# Mutations in a minibinder against a STAS/SEC14 domain-containing protein

The target was a STAS/SEC14 domain-containing protein from Reyranella sp. CPCC 100927.

Target sequence: MPIKWSVDHNARLVRVLATGAPTTADYAEMIAAIQAEGTVGYRSIIVSRGLSNVPAGDFAAWAETAAARANTAVSGGQIALVPSSDAGREIGAYFIKRLRGRRPCAVFDNVADALAWLGLPPDTPTDPD

Starting binder sequence: SRLRELFERLVELRGSLSPEELVALARPVAGSEEAARDLVELARALPEEPSDDELFFAIMEFYRRVAERNQ

Here is the predicted structure of the unmutated complex.
Amino acid sequence: MPIKWSVDHNARLVRVLATGAPTTADYAEMIAAIQAEGTVGYRSIIVSRGLSNVPAGDFAAWAETAAARANTAVSGGQIALVPSSDAGREIGAYFIKRLRGRRPCAVFDNVADALAWLGLPPDTPTDPD
Amino acid sequence: SRLRELFERLVELRGSLSPEELVALARPVAGSEEAARDLVELARALPEEPSDDELFFAIMEFYRRVAERNQ
């Protein structure tokens, strides 16, 4: 699976790990499932690995899915993005632009800085269960 | 970004500079002649006043090509 996720209700945190080239359908499935678990107000941490291999068309679909999540988000929770490549950083910057300030969202070089920004303990698990 | 600014410059100058002059302009940002030729090729495909989305897609295609070469 190119994208994995879980909801930590105790921490009010959505954990996402992108290890491949997720399709638009993969993102839509994840978003629907996360919403169905009752995640209003939850913070999110999205760790990406391997996104530099995503075809240009999948970047467009990813960007569209990301914008749709922002437009349907009922939570003001922070979104921390932790890319592993320059390509991933560009994707993150593009997503932040598409959010148009509707949610706090920032890009970090490492998980520790992301957790600190989210106001979470440094030993908070970030990989999906 | 420095790469975005370079793409904008390549689009602006592509009617005035030769292909080899464009490659030379791109070389310092691209890091290799092969990568510079990719940037010039991608810039040639862009419209005269590219949108933010069009620039983003060109940047992402460049990074995809670099990743394929390094495998």

All structures and outcomes described here were computed predictions, and none was tested by experiment.

## F56L

The F56L mutant was predicted to be a much weaker binder than the starting design, the initial parent sequence. F56, in helix 4 of the binder, had rested against target F59, I91 and Y94, whereas the mutant could not be placed reliably on the target. Leucine is hydrophobic but smaller and not flat, so it probably filled this largely aromatic site less well.

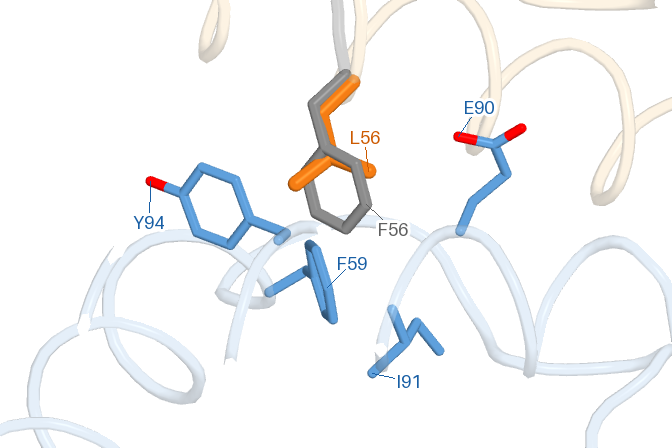
F56L near target F59, E90, I91 and Y94, with the old side chain in gray, the new one in orange and target residues in blue. These views use one predicted model apiece and draw its polar contacts as dashes; the description keeps to bonds found in a majority of the models.

## F56L/F57M/E61R/R64Q

When F56L/F57M/E61R/R64Q was introduced into the parent sequence, predicted binding was weakened. All the mutations lay in helix 4. Besides the contacts of F56, binder F57 had lain against target A60, while E61 only grazed target A56, and R64 grazed target V54 and P55. The mutant had no dependable binding mode. F56L could have accounted for the decline, but the other mutations were not separated from it.

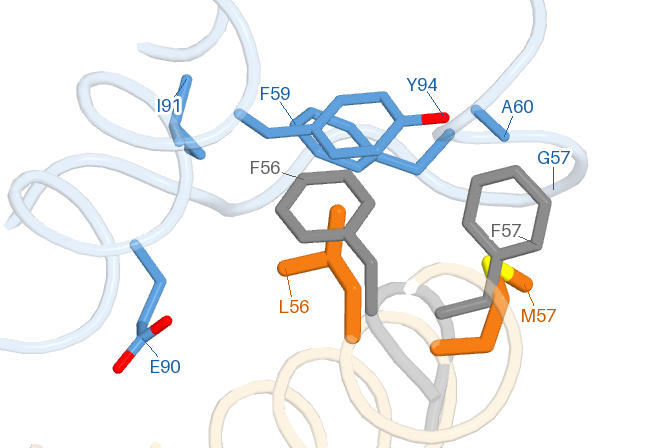
F56L and F57M with target G57, F59, A60, E90, I91 and Y94.

## Y63L

With Y63L, the binder was expected to bind the target less strongly. Y63, further along helix 4, had covered target D86, A87 and E90, and with leucine the position of the binder became uncertain. A flat ring with a polar edge may have suited this acidic patch better than a purely aliphatic side chain.

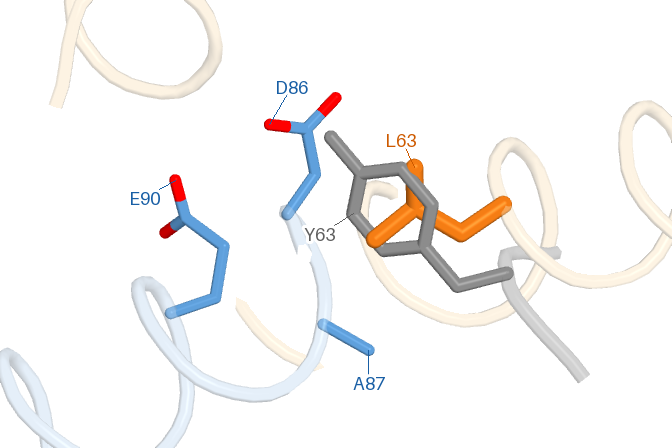
Y63L beside target D86, A87 and E90.

## M60L

According to the model, M60L likely diminished binding. M60, one helical turn from binder F56, had fitted against target F59, A87 and I91. No well-defined complex was obtained for the mutant. Since leucine preserved the hydrophobic character, shape was the likelier cause: a branched side chain cannot reach and bend as methionine does.

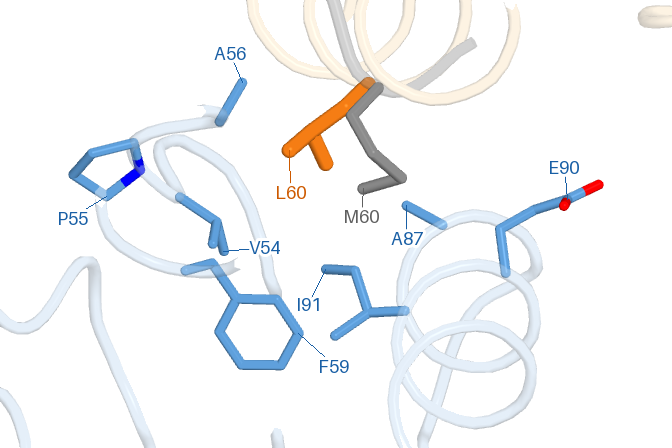
M60L among target F59, A87, E90 and I91.

## M60A

The M60A mutant, set against the parent sequence, was a far weaker binder in the prediction. Alanine removed most of the side chain that had met target F59, A87 and I91, and the binder found no settled position. The loss was larger than with leucine, suggesting that this site needed nonpolar bulk as well as a suitable shape.

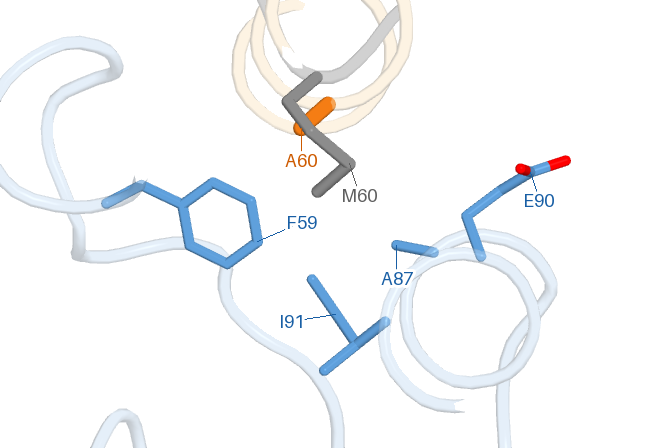
M60A with target F59, A87, E90 and I91.

## D52Y

When D52Y was introduced, predicted binding was greatly improved. D52, in helix 4, had formed a salt bridge with target K97. The tyrosine instead lay against both target Y94 and K97, and binder R4 gained a salt bridge with target E90. A ring can bury a neighbouring aromatic group and the hydrocarbon stem of a lysine, which plausibly outweighed the lost ion pair. This mutant became the parent sequence.

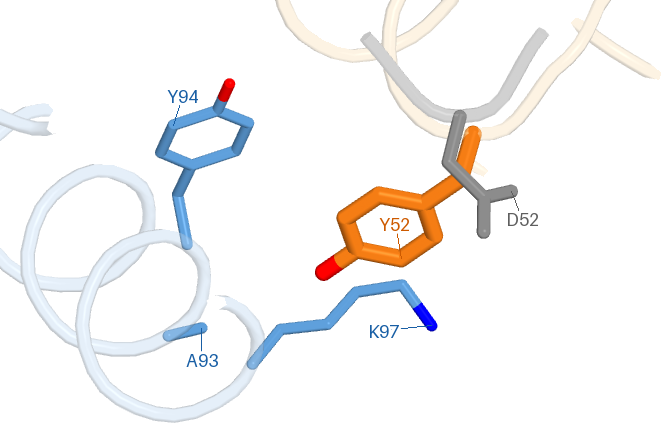
D52Y next to target A93, Y94 and K97.

## D53L

Edited by D53L, the binder was predicted to bind much less strongly. In the parent sequence, D53 of helix 4 sat against target Y94 and formed a salt bridge with target R98. The mutant was not docked with any certainty. Leucine is of similar size but cannot pair with arginine or accept hydrogen bonds, so the carboxylate was probably what mattered.

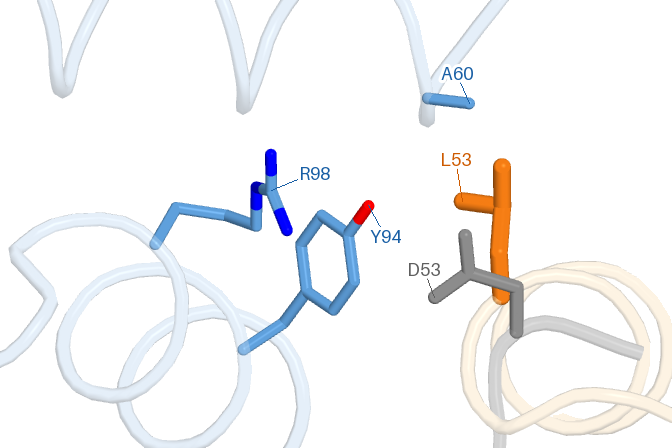
D53L near target A60, Y94 and R98.

## Y52H/F56L/I59M/R64K

The model indicated that Y52H/F56L/I59M/R64K likely diminished binding severely. Binder Y52 had contacted target Y94 and K97, F56 had contacted target F59, E90, I91 and Y94, and I59 had leaned on target E90. Binder R64 had no consistent partner at this stage. No reliable complex emerged. Smaller side chains at both 52 and 56 may have uncovered target Y94, although the individual effects were not resolved.

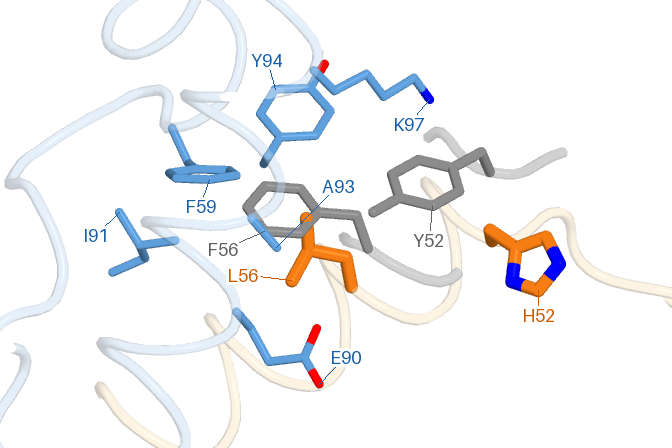
F56L and Y52H with target F59, E90, I91, Y94 and K97.

## I59R

Compared with the parent sequence, the I59R mutant was a much weaker predicted binder. I59, in helix 4, had been in contact with target E90. Arginine might have paired with that glutamate, but the mutant had no clear binding mode. A compact nonpolar group against the glutamate's stem may have fitted better than a long charged one, particularly as binder R4 had already paired with its carboxylate.

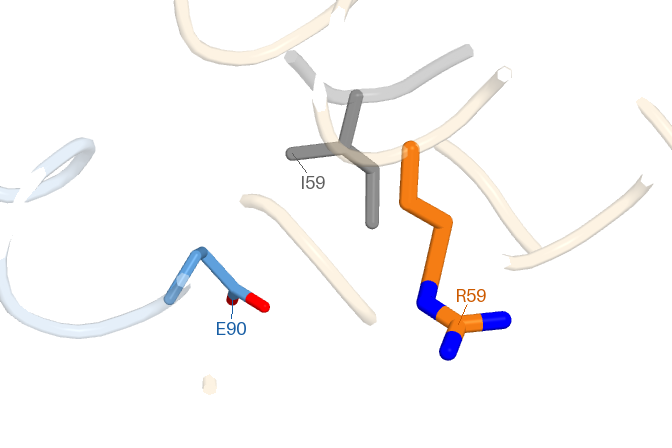
I59R beside target E90, with the mutant superimposed on the parent's pose.

## A24R/F57I/E61R/Y63H

When A24R/F57I/E61R/Y63H was introduced, modelled binding was improved. Binder position 24, in helix 2, made no lasting target contact before or after. In helix 4, I57 kept the contact of F57 with target A60 and also reached target F59. R61 lay against target F59, whereas E61 had lacked a stable partner, and H63 retained the tyrosine's contacts with target D86 and A87.

Elsewhere, binder F56 gained contacts with target W62 and A63, and binder M60 with target F59. Closer enclosure of target F59 and better seating of binder F56 were plausible causes, but no single mutation could be credited. All four were carried into the new parent sequence.

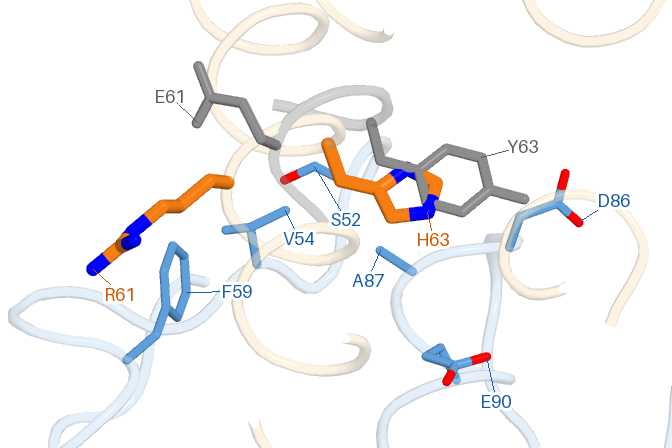
Y63H and E61R with target V54, F59, D86, A87 and E90.

## A67E

With A67E, the binder was expected to bind about as strongly as the parent sequence. A67, in helix 4, had only brushed target S52. The glutamate hydrogen-bonded to that serine and lay against both it and target V54. These added contacts with a target loop brought no evident benefit, perhaps because they were offset by the cost of ordering and partly desolvating a charged side chain. The mutation was not kept.

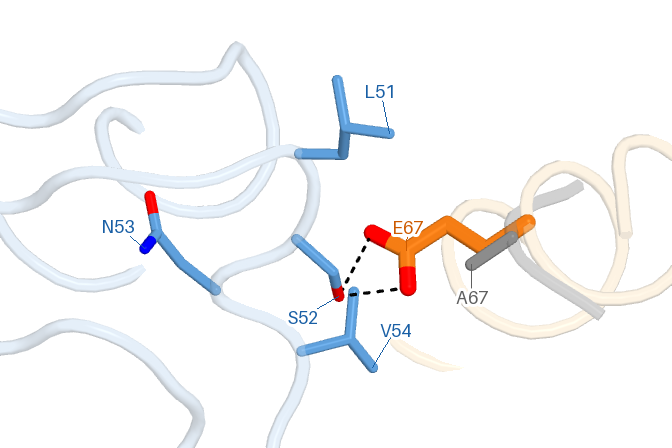
A67E alongside target L51, S52, N53 and V54.

## Y52S/F56L/I57V/I59L

From the prediction, Y52S/F56L/I57V/I59L likely caused a large loss of binding. Binder Y52 had covered target Y94 and K97, and F56 had sat among target W62, A63, I91 and Y94. Binder I57 had met target F59 and A60, and I59 had met target E90. The mutant's placement was unreliable. Taken together, the mutations stripped rings and nonpolar bulk from the binding face of helix 4, which probably loosened its fit.

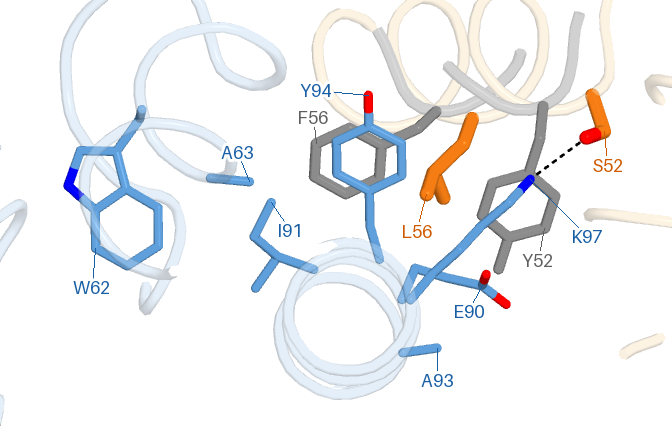
F56L and Y52S with target W62, A63, I91, Y94 and K97.

## F56Y

The F56Y mutant was computed to be a far weaker binder than the parent sequence. Only a hydroxyl was added to the ring lodged among target W62, A63, I91 and Y94, yet no convincing complex was found. The hydroxyl may have crowded the site or been buried without a partner. Together with F56L, this suggested that the site was closely matched to phenylalanine.

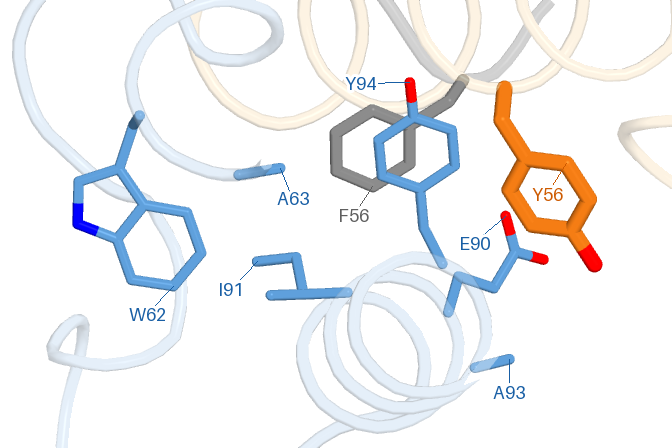
F56Y among target W62, A63, I91 and Y94.

## S1M/D53S/I57V/R64M

When S1M/D53S/I57V/R64M was introduced, predicted binding was greatly weakened. Binder S1, at the N-terminus, had only skimmed target E90. D53 had hydrogen-bonded to target Y94 and paired with target R98, and I57 had contacted target F59 and A60. By now, binder R64 lay on target F59 and donated hydrogen bonds to the backbone of target P55 and G57. The mutant lacked a defined pose. Loss of the polar anchors at 53 and 64 was a reasonable explanation, though neither was isolated here.

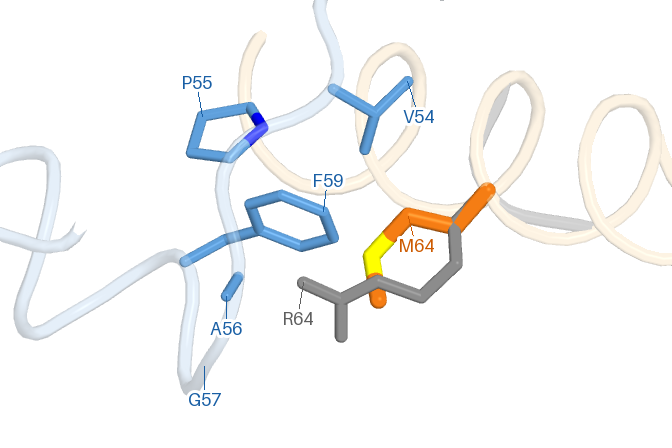
R64M near target P55, G57 and F59, with the mutant overlaid on the parent's pose.

## S1A/F56L/R61V/R64E

Edited by S1A/F56L/R61V/R64E, the binder was predicted to bind far less strongly, and it could not be positioned with confidence. Binder S1 had made little contact, but F56 had occupied the hydrophobic site, both arginines had lain against target F59, and R64 had bonded to the target loop backbone. Valine has a much shorter reach than arginine, and glutamate cannot donate those hydrogen bonds. Because F56L was also present, the loss could not be assigned to the arginines.

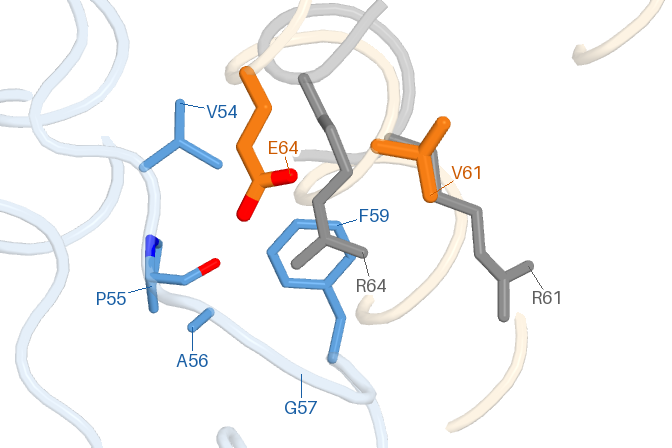
R64E and R61V with target V54, P55, G57 and F59, the mutant being placed on the parent's pose.

## L3T

According to the model, L3T likely enhanced binding. L3, in helix 1 of the binder, had made no persistent contact with the target. T3 hydrogen-bonded to target D86 through both its backbone and its side chain, and neighbouring binder R4 came to rest against target E90. A small hydroxyl-bearing residue seemed to let the start of helix 1 engage this acidic patch. The mutant became the parent sequence.

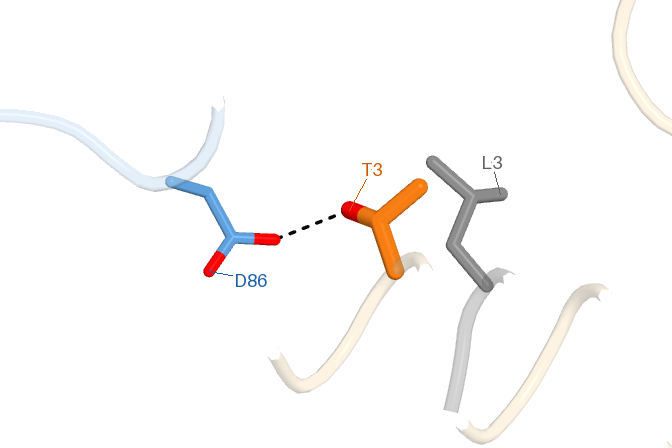
L3T next to target D86.

## Y52F/D53N/I59N/R64H

The Y52F/D53N/I59N/R64H mutant, set against the parent sequence, was a much weaker binder in the model. Binder Y52 had contacted target Y94 and K97, D53 had hydrogen-bonded to target Y94, and I59 had rested on target E90. Binder R64 had lain over target V54 and F59 while bonding to the backbone of P55 and G57. No trustworthy pose was obtained. The lost charge at 53, added polarity at 59 and shorter reach at 64 could each have contributed, as could the missing hydroxyl at 52.

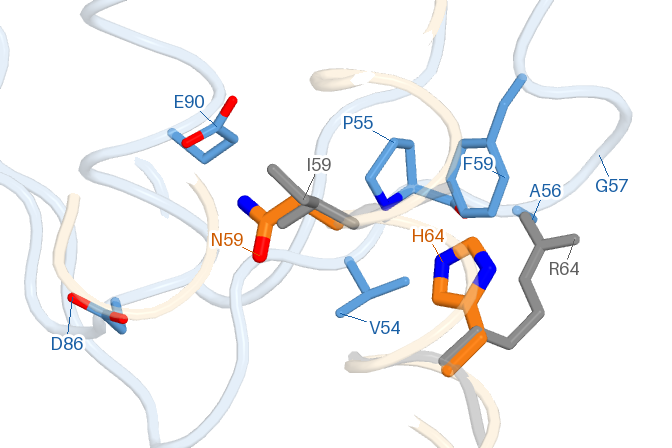
R64H and I59N with target P55, G57, F59 and E90, the mutant being superimposed on the parent's pose.

## M60A

When M60A was introduced into this later parent sequence, predicted binding was again greatly weakened. The methionine had been in contact with target F59, E90 and I91, and the alanine mutant had no stable placement. The contacts gained since the starting design evidently did not compensate for the gap probably left in the middle of the interface.

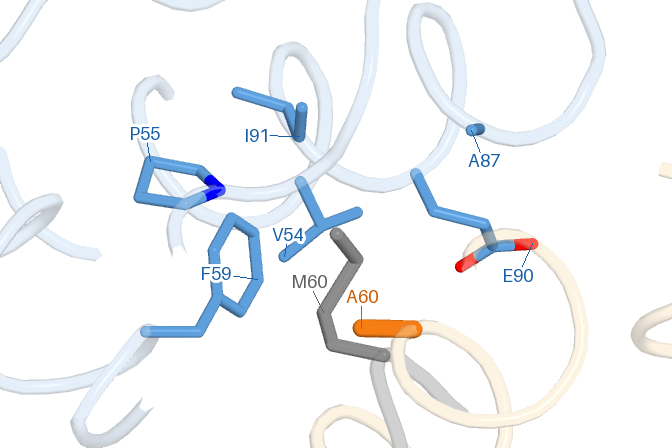
M60A near target V54, F59, A87, E90 and I91.

## R64E

With R64E alone, the binder was expected to bind much less strongly. The glutamate kept none of the arginine's contacts with target V54 and F59 or its hydrogen bonds to the backbone of P55 and G57. Binder F56 also shifted from target W62 and I91 toward F59, and binder I57 lost contact with target F59. A carboxylate cannot donate hydrogen bonds to backbone carbonyls, and losing this anchor appeared to unsettle the hydrophobic contacts further along helix 4.

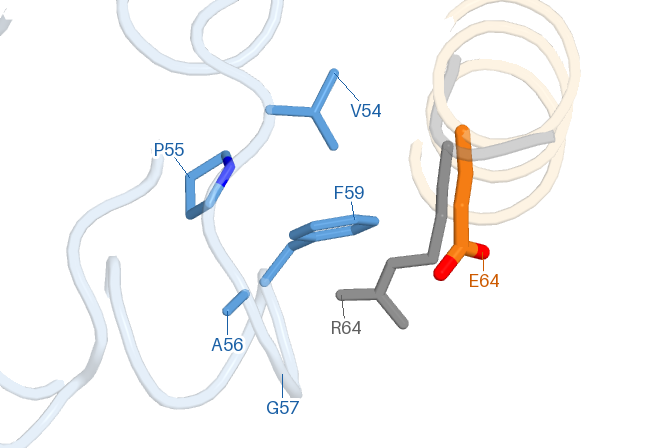
R64E beside target V54, P55, A56, G57 and F59.

## The best design and what the predictions favored

The best design carried L3T/A24R/D52Y/F57I/E61R/Y63H. It was predicted to bind far better than the starting design, with a confidently modelled interface.

Final binder sequence: SRTRELFERLVELRGSLSPEELVRLARPVAGSEEAARDLVELARALPEEPSYDELFIAIMRFHRRVAERNQ

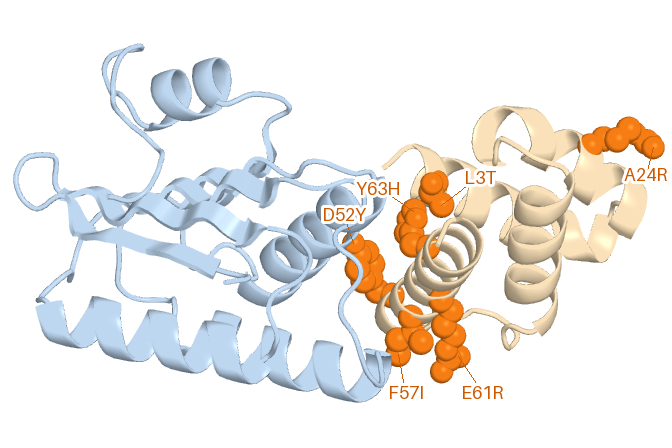
The whole final complex, with the target in pale blue, the binder in pale orange and side chains that differ from the start as orange spheres.

The predictions favored a closely fitted hydrophobic centre on binder helix 4. Position 56 called for phenylalanine against target W62, A63, I91 and Y94, and position 60 for methionine against target F59 and I91. Tyrosine at 52, covering target Y94 and K97, gave the largest predicted gain. Isoleucine at 59 suited target E90. Binder I57 and R61 bordered target F59, and H63 offered a polar ring to target D86 and A87, although these three were supported only as part of a combined mutant.

Around this centre, the model favored specific polar groups: aspartate at binder position 53 beside target Y94, arginine at 64 for the backbone of target P55 and G57, and threonine at 3 for target D86. Binder S1 and R4 added polar contacts with target E90.

The predictions argued against leucine or tyrosine at 56, leucine or alanine at 60, leucine at 53 or 63, arginine at 59 and glutamate at 64. Extra loop contacts from position 67 brought no clear advantage, while even conservative replacements in the centre weakened predicted binding.